The site on this Tha p 1-like allergen from Coliadinae poses a mixed chemical problem. Its helices and loops set small nonpolar side chains among charged and polar ones, so a binder has to cover greasy surface while leaving the groups beside it either paired or in water.

Target sequence: MKTLVFLCALIGAAMAEELEYYKTPSEHIDIPAVVEDPKKLQELMDCFLDRQPCSKVHANFLALIPETIKTACAKCNSAQKQSANIFLTGLRNKMPRDYDDFVKKFDPEGKYMDTLFENIKGF

Starting binder, a 126-residue nanobody: DVQLVESGGGLVQAGGSLRVSCAASGRTSSIKAMGWFRQAPGKEREFVAAIFMDGSFTYYADSVKGRFTISRDSAKNTVYLQMNSLKPEDTAVYYCAALVTLNVLDFDERESYNYWGQGTQVTVSS

Here is the predicted structure of the unmutated complex.
């Protein structure tokens, strides 16, 4: 009985690679609320597009964006995929020019956004 | 297997400027961000500035905004901290840090960084 538990722990250590999702920061952003508030969404996009200094909360979110786009949200848990879907679709619908600038900044060669959308759809 | 070496610390008068450098070696392609922290005697190590190696952004502690500038030379795997308008309160050991895993969203927290330099002393006289 105890031997099986020990063997599982040993196998996990031997693999060395652990799938690790992004952790929730001590201060986090309420993405649905931001997308529904034009002023909050504008403040977030002013940070992302380098128009205004970022608050700590906005900077924490921004820090993950380049990797998230390039990996198609591979390190996102289900709640984070849902937040990404709400953010990207909401931004595109409500602020299409800022969405275009966002894509131009973070996916200038157009390589990643289609795969990202496929991986977060339905969340 | 990342090594960080700080240099450029020293003594400077209040209102003066100083530039500190951090050279990274080893597996530098794994570095996602580099940061500067500082520790004054009897205080906790505190965040100063961070720069992301993909050029996506920089971030500064409120106490240094407008006075300090973090920059990088990607060809040399070197990060700089230009410190202007220095105050006696800026006196500290300045530590360079490297983040190789974006598993923690609090990049201004010291536990987010995987590798650390030995530090360089900056002393600002009144």
């Amino acid at each position: 009985m105890k031997t099986l538990v020990f063997l599982c722990a040993l196998i996990g250590a031997a693999m060395a690679e652990e799938l690790e999702y992004y952790k929730t920061p001590s201060e986090h952003i309420d993405i649905p609320a931001v997308v529904e508030d034009p002023k909050k969404l504008q403040e977030l996009m002013d940070c992302f597009l380098d128009r205004q200094p970022c608050s700590k909360v906005h900077a924490n979110f921004l820090a993950l964006i380049p990797e998230t786009i390039k990996t198609a949200c591979a390190k996102c848990n289900s709640a984070q995929k849902q937040s990404a879907n709400i953010f990207l679709t909401g931004l595109r619908n409500k602020m299409p020019r800022d969405y275009d600038d966002f894509v131009k900044k973070f996916d200038p060669e157009g390589k990643y956004m289609d795969t990202l959308f496929e991986n977060i759809k339905g969340f | 297997d990342v090594q960080l070496v700080e240099s450029g610390g020293g003594l400077v008068q209040a209102g003066g400027s100083l530039r500190v450098s951090c050279a990274a070696s080893g597996r530098t392609s794994s570095i996602k961000a580099m940061g500067w922290f500082r520790q004054a005697p009897g205080k906790e190590r505190e965040f100063v500035a961070a720069i992301f190696m993909d050029g996506s952004f920089t971030y500064y502690a409120d106490s240094v905004k407008g006075r300090f500038t973090i920059s990088r030379d990607s060809a040399k795997n070197t990060v700089y901290l230009q410190m202007n308008s220095l105050k006696p309160e800026d006196t500290a050991v300045y530590y360079c840090a490297a983040l190789v895993t974006l598993n923690v969203l609090d990049f201004d927290e010291r536990e987010s960084y995987n590798y650390w330099g030995q530090g360089t002393q900056v002393t600002v006289s009144s």

Every structure and every judgement about binding here comes from computation, not experiment. Residues are numbered sequentially along each chain, without an antibody scheme.

At the start, the binder's CDR2 lies against the helical stretch from target Lys56 to Ala63. CDR3 spans that surface and the target's Lys23 to Ser26 loop, while CDR1 supplies a salt bridge. Each round alters the template, meaning the best design so far.

## Round 1: L105Q

Binder Leu105, in CDR3, rests against target Pro25 and Leu64. Carrying L105Q, the binder is predicted to bind about as well as the template, which is kept.

Glutamine lies along target Lys23, Thr24 and Pro25, and its backbone hydrogen-bonds to Asn60. Binder Leu102 loses its backbone bond to target Lys75, so gains and losses may cancel.

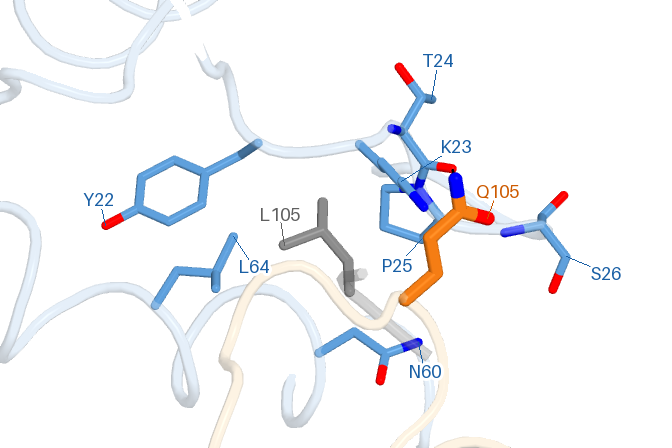
L105Q, with the old side chain in gray, the new one in orange and target residues, including Lys23, Pro25 and Leu64, in blue. Only one of the repeated predictions is pictured each time, with dashes for its possible hydrogen bonds; the text goes by what most predictions agree on, which may be fewer bonds.

## Round 2: F107H

The ring of binder Phe107, in CDR3, covers target Ala59, Asn60 and Ala63. F107H is predicted to disfavor binding and is dropped.

The variant has no reliable modelled placement on the target. A smaller, more polar ring is probably a poor cover for two alanines.

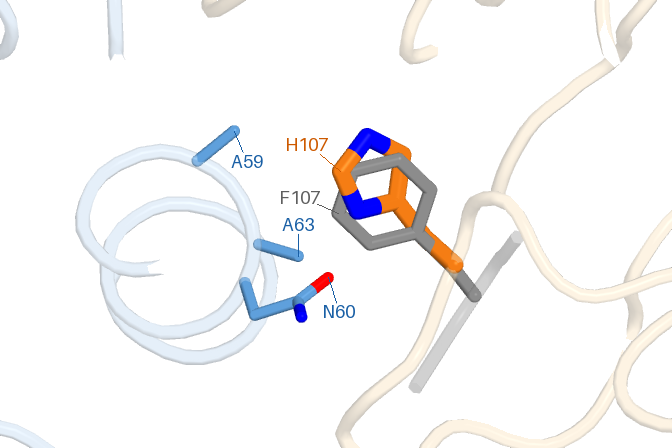
F107H with target Ala59, Asn60 and Ala63.

## Round 3: D54E

Binder Asp54, in CDR2, only grazes target Pro66. Variant D54E is computed to be affinity-enhancing and becomes the template.

Glutamate lies against target Pro66 and Lys70 and forms a salt bridge with the lysine. One extra methylene apparently brings the charge within reach, outweighing the loss of binder Leu102's backbone bond to target Lys75.

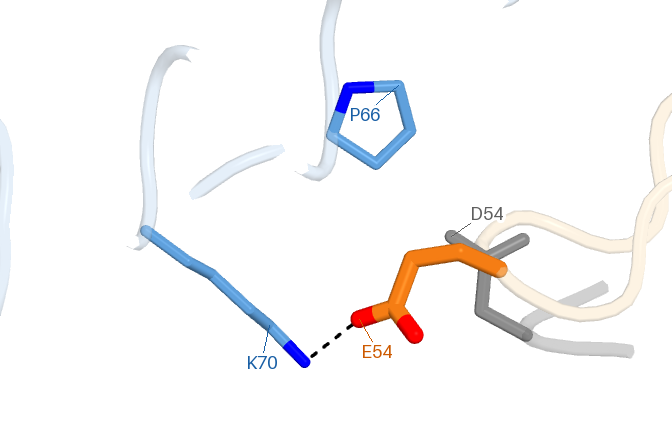
D54E with target Pro66 and Lys70.

## Round 4: F57P

Binder Phe57, in CDR2, sits on target Ala59 and Leu62. In the modelled complex, F57P is a strongly affinity-reducing change, and phenylalanine stays.

No dependable bound arrangement emerges. Proline removes the aromatic surface and constrains the backbone, and either effect could be responsible.

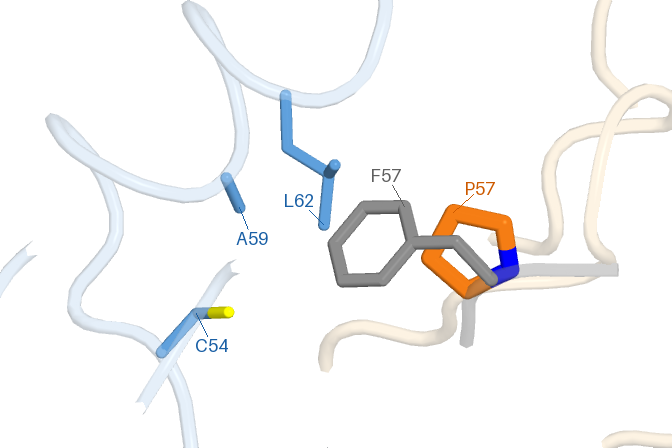
F57P with target Cys54, Ala59 and Leu62.

## Round 5: F52L

Binder Phe52, also in CDR2, contacts target Ala63. The predicted verdict on F52L is a loss, so the template stands.

Leucine still reaches that alanine, but binder Phe107 shifts from target Ala59 to Ala63, and binder Asp106 loses its hydrogen bonds to target Ser26. The ring at position 52 may help hold CDR3 in place.

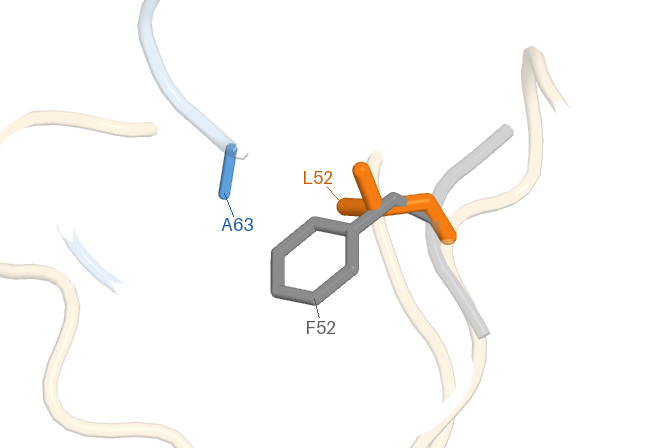
F52L with target Ala63.

## Round 6: T101S

Binder Thr101, in CDR3, has no lasting contact with the target. According to the model, T101S likely enhances binding, and it is carried forward.

Serine itself only brushes target Lys75. Nearby, binder Asn103 gains hydrogen bonds to target Tyr21 and Lys23, although binder Leu105 leaves target Pro25 and Leu64, and binder Asp106 loses its bond to the target's Ser26 backbone. Removing a methyl group may let the loop settle differently.

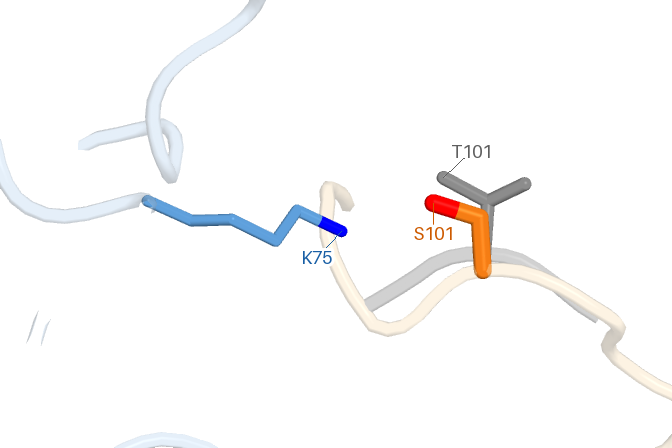
T101S with target Lys75.

## Round 7: N103K

Binder Asn103, in CDR3, now hydrogen-bonds to target Glu20 and the backbone of Tyr21 and Lys23. Carrying N103K, the binder is expected to bind worse than the template, which is retained.

Lysine forms a salt bridge with target Glu20 and has a backbone bond to Lys23, but asparagine's side-chain bonds to the target backbone are gone. Binder Asp106 also loses its bond to target Asn60. The exposed charge pair apparently does not repay these losses.

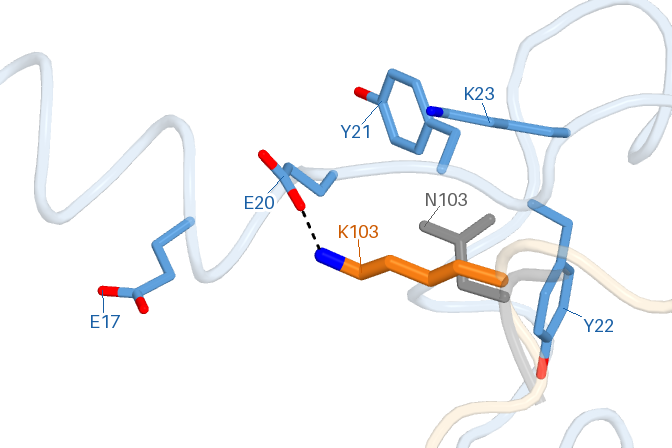
N103K with target Glu20, Tyr21, Tyr22 and Lys23.

## Round 8: K32H+E54K+D106W

Binder Lys32, in CDR1, pairs with target Glu67, and binder Glu54 with target Lys70. Binder Asp106 touches target Lys56 and hydrogen-bonds to Asn60. Together, K32H+E54K+D106W are predicted to disfavor binding heavily, and none is kept.

The model cannot place this binder with confidence. Plausible causes include disrupting both salt bridges, setting lysine opposite lysine and forcing a bulky ring into a polar spot, but their shares cannot be separated.

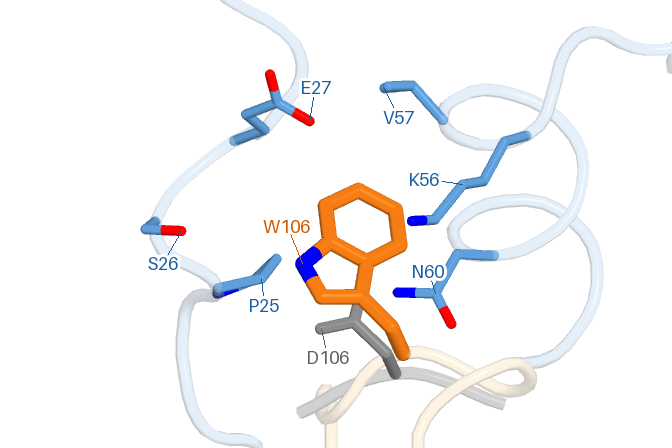
D106W with target residues including Ser26, Lys56 and Asn60.

## Round 9: K32F+F57Y

Binder Lys32 bridges to target Glu67, while binder Phe57 covers target Cys54, Ala59 and Leu62. Variant K32F+F57Y is computed to be sharply affinity-lowering and is discarded.

Its contacts are too uncertain to read. One replacement removes a charge partner and the other brings a hydroxyl to a nonpolar patch, so either could hurt.

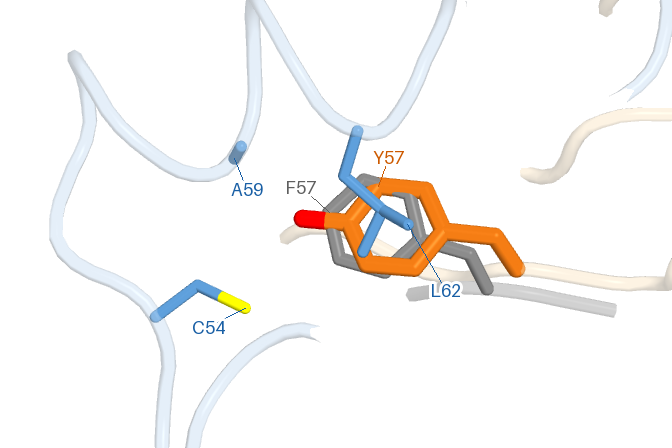
F57Y with target Cys54, Ala59 and Leu62.

## Round 10: N103R+F107Y

Binder Asn103 bonds to target Glu20, Tyr21 and Lys23, and binder Phe107 lies on target Asn60 and Ala63. For the modelled complex, N103R+F107Y is a severely affinity-reducing change, leaving the template as it is.

No trustworthy pose results. The outcome echoes the earlier lysine at 103 and polar ring at 107, though neither replacement is isolated here.

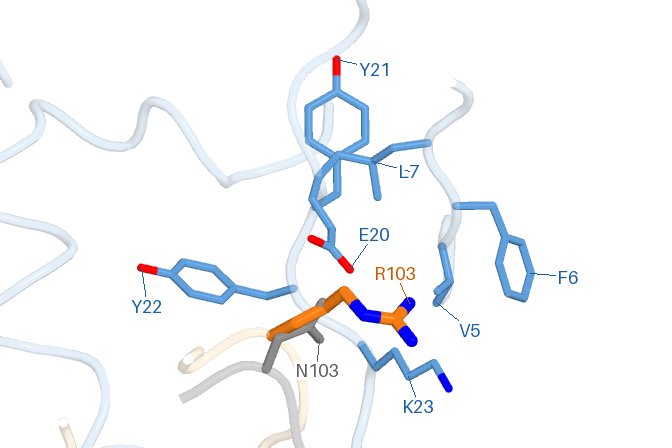
N103R with target residues including Glu20, Tyr21, Tyr22 and Lys23.

## Round 11: L102Y

Binder Leu102, in CDR3, nestles against target Leu64 and Glu67. The computed verdict on L102Y is a loss, and leucine remains.

Tyrosine keeps both contacts and adds target Tyr22, but binder Asn103 loses hydrogen bonds to target Tyr21 and Lys23. The larger ring probably displaces its neighbor.

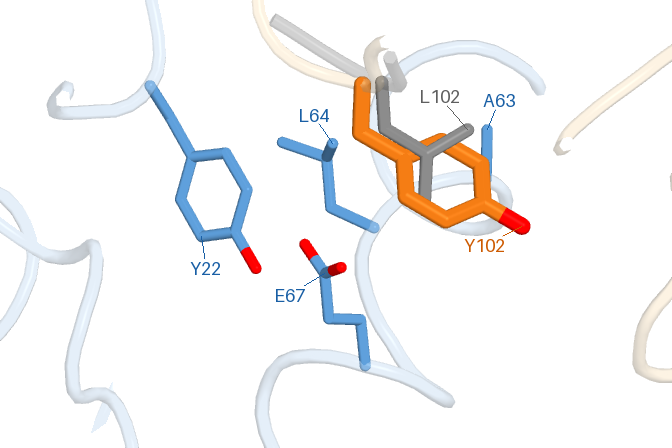
L102Y with target Tyr22, Ala63, Leu64 and Glu67.

## Round 12: T58K+N103L

Binder Thr58, in CDR2, makes no persistent target contact, whereas binder Asn103 bonds to target Glu20, Tyr21 and Lys23. By the model's account, T58K+N103L likely has little effect on binding, and the pair is not adopted.

Binder Lys58 finds no partner. Binder Leu103 fits against target Glu20, Tyr21, Tyr22 and Lys75, with a backbone bond to Lys23. Packing may be standing in for the lost side-chain hydrogen bonds.

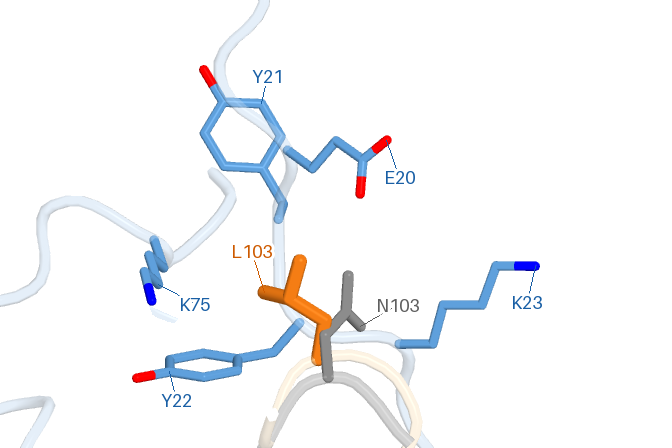
N103L with target Glu20, Tyr21, Tyr22, Lys23 and Lys75.

## Round 13: M53F+N103L

Binder Met53, in CDR2, does not steadily engage the target, and binder Asn103 still bonds to the target's Glu20 to Lys23 stretch. Carrying M53F+N103L, the binder is predicted to bind better than the template and succeeds it.

Binder Leu103 repeats its round 12 contacts, while Phe53 makes no steady ones. Binder Tyr59 gains target Ser55, and binder Leu105 moves from target Lys23 to Leu64. The contrast with round 12 suggests an indirect contribution from Phe53, but that round also carries T58K, so the credit stays with the pair.

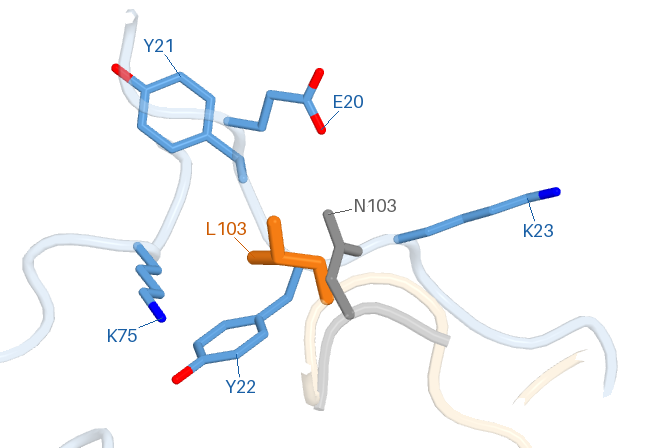
N103L with target Glu20 through Lys23 and Lys75.

## Round 14: F57Y+L102I

Binder Phe57 rests on target Ala59 and Leu62, and binder Leu102 on target Leu64 and Glu67. F57Y+L102I is predicted to disfavor binding strongly and is set aside.

Isoleucine keeps leucine's contacts and adds target Tyr22, but tyrosine only skims target Ala59. The salt bridge from binder Lys32 to target Glu67 also disappears. Suspicion falls on the hydroxyl at 57, although F57Y is not tested alone.

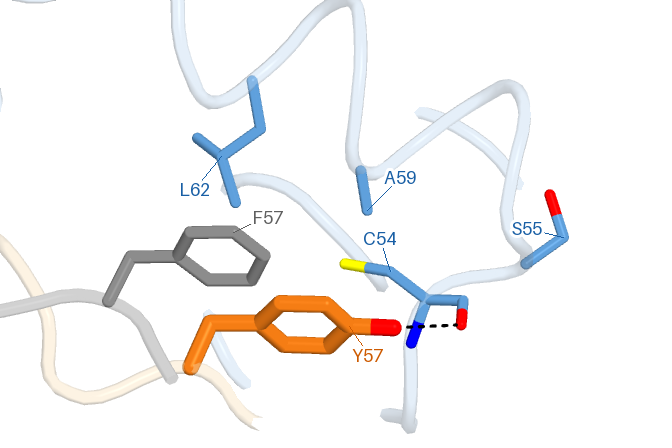
F57Y with target Cys54, Ser55, Ala59 and Leu62.

## Round 15: R110P

Binder Arg110, in CDR3, has no regular partner on the target. Variant R110P is computed to be affinity-preserving, and the template is unchanged.

Proline has no partner either, and the loop seems to tolerate its rigidity.

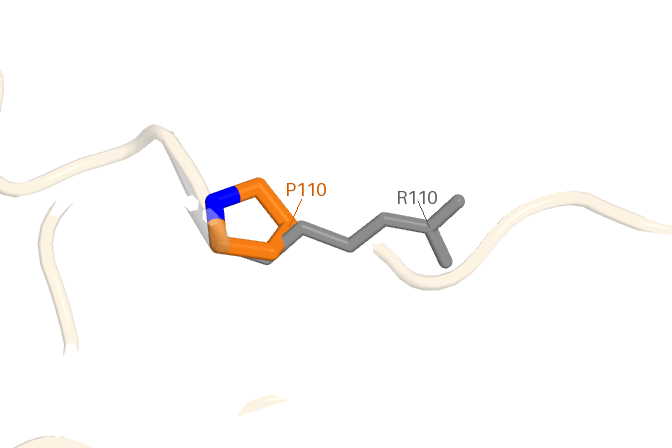
R110P, with no target residue near enough to draw.

## Round 16: S56G+L105V+R110P

Binder Ser56, in CDR2, and Arg110 lack steady target contacts, while binder Leu105 touches target Leu64. In the modelled complex, S56G+L105V+R110P is an affinity-enhancing change, and all three enter the template.

Only the valine contacts the target, at Lys23 and Pro25. Binder Phe107 gains target Ala63 and Leu64, and binder Asp106 trades a salt bridge with target Lys56 for a bond to the Ser26 backbone. Binder Leu103 loses its backbone bond to target Lys23. CDR3 may seat better overall, but no single replacement can be credited.

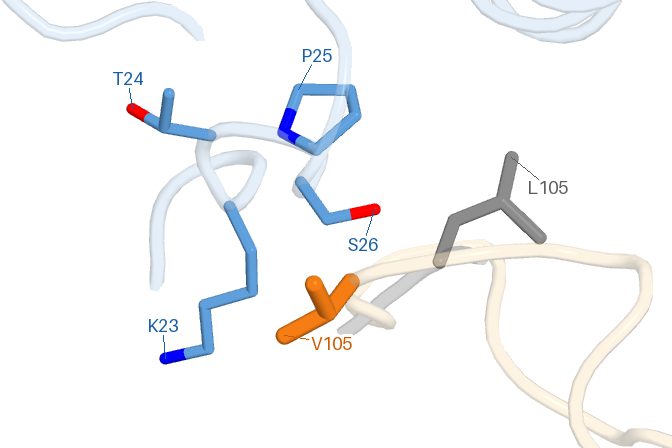
L105V, with the old binder laid onto the new pose, beside target Lys23, Thr24, Pro25 and Ser26.

## Round 17: D106L

Binder Asp106 now hydrogen-bonds to both the side chain and backbone of target Ser26. The predicted verdict on D106L is a large loss, so aspartate stays.

Leucine leans on target Pro25 but cannot make those bonds. Binder Val105 comes off target Lys23 and Pro25, and binder Leu102 off target Leu64, suggesting that aspartate anchors the loop.

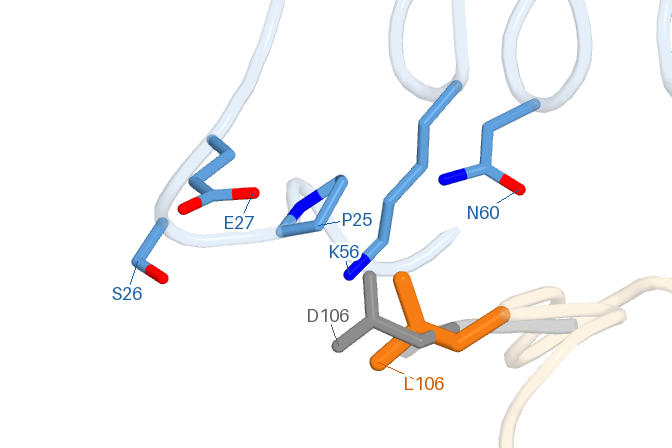
D106L with target Pro25, Ser26, Glu27, Lys56 and Asn60.

## Round 18: F52Y+V105Q+D106E

Binder Phe52 meets target Ala63, binder Val105 meets target Lys23 and Pro25, and binder Asp106 bonds to target Ser26. The model indicates that F52Y+V105Q+D106E likely diminishes binding greatly, and the template holds.

Tyrosine retains target Ala63, and glutamine finds both packing and hydrogen bonds. Glutamate, however, makes only glancing contact with target Pro25, Ser26 and Asn60. Since glutamine at 105 is tolerated in round 1, the longer acid is a plausible cause, though F52Y may contribute.

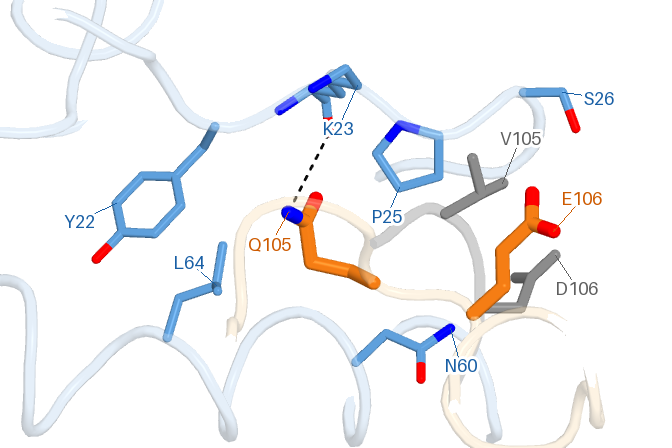
V105Q+D106E, with the old binder laid onto the new pose, beside target residues including Lys23, Pro25, Ser26 and Asn60.

## The resulting design

The best design is the round 16 template, which carries M53F+D54E+S56G+T101S+N103L+L105V+R110P. It is predicted to bind far better than the starting nanobody, through a confidently modelled interface.

Final sequence: DVQLVESGGGLVQAGGSLRVSCAASGRTSSIKAMGWFRQAPGKEREFVAAIFFEGGFTYYADSVKGRFTISRDSAKNTVYLQMNSLKPEDTAVYYCAALVSLLVVDFDEPESYNYWGQGTQVTVSS

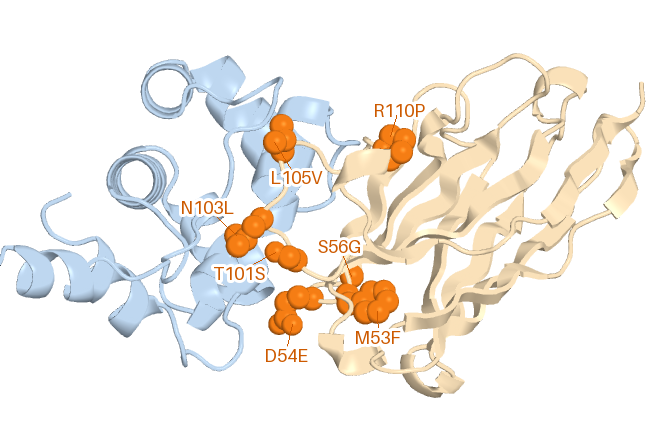
The whole final complex, with the target in pale blue, the binder in pale orange and side chains that differ from the start as orange spheres.

## What the target wants

The predictions favor a nonpolar aromatic core, with binder Phe52, Phe57 and Phe107 gathered around target Ala63. Beside it they favor aliphatic side chains: binder Leu102 on target Leu64 and Glu67, binder Leu103 along target Glu20 to Tyr22, and binder Val105 on target Lys23 and Pro25. Positions 103 and 105 also accommodate asparagine and glutamine, respectively.

Around that core, the favored polar groups match their partners in reach as well as chemistry. Binder position 54 suits the longer glutamate opposite target Lys70, while 106 suits the shorter aspartate opposite target Ser26. Binder Lys32 and Asp108 pair with target Glu67 and Lys56, and binder Tyr59 bonds to the backbone of that lysine. Serine is preferred to threonine at binder position 101, despite scarcely meeting the target.

The predictions argue against leucine at binder position 52 or 106, proline at 57, histidine at 107, tyrosine at 102 and lysine at 103. Adding hydroxyls to the core rings, replacing Lys32 or reversing the charge at 54 also looks unfavorable, though that evidence comes only from combined replacements.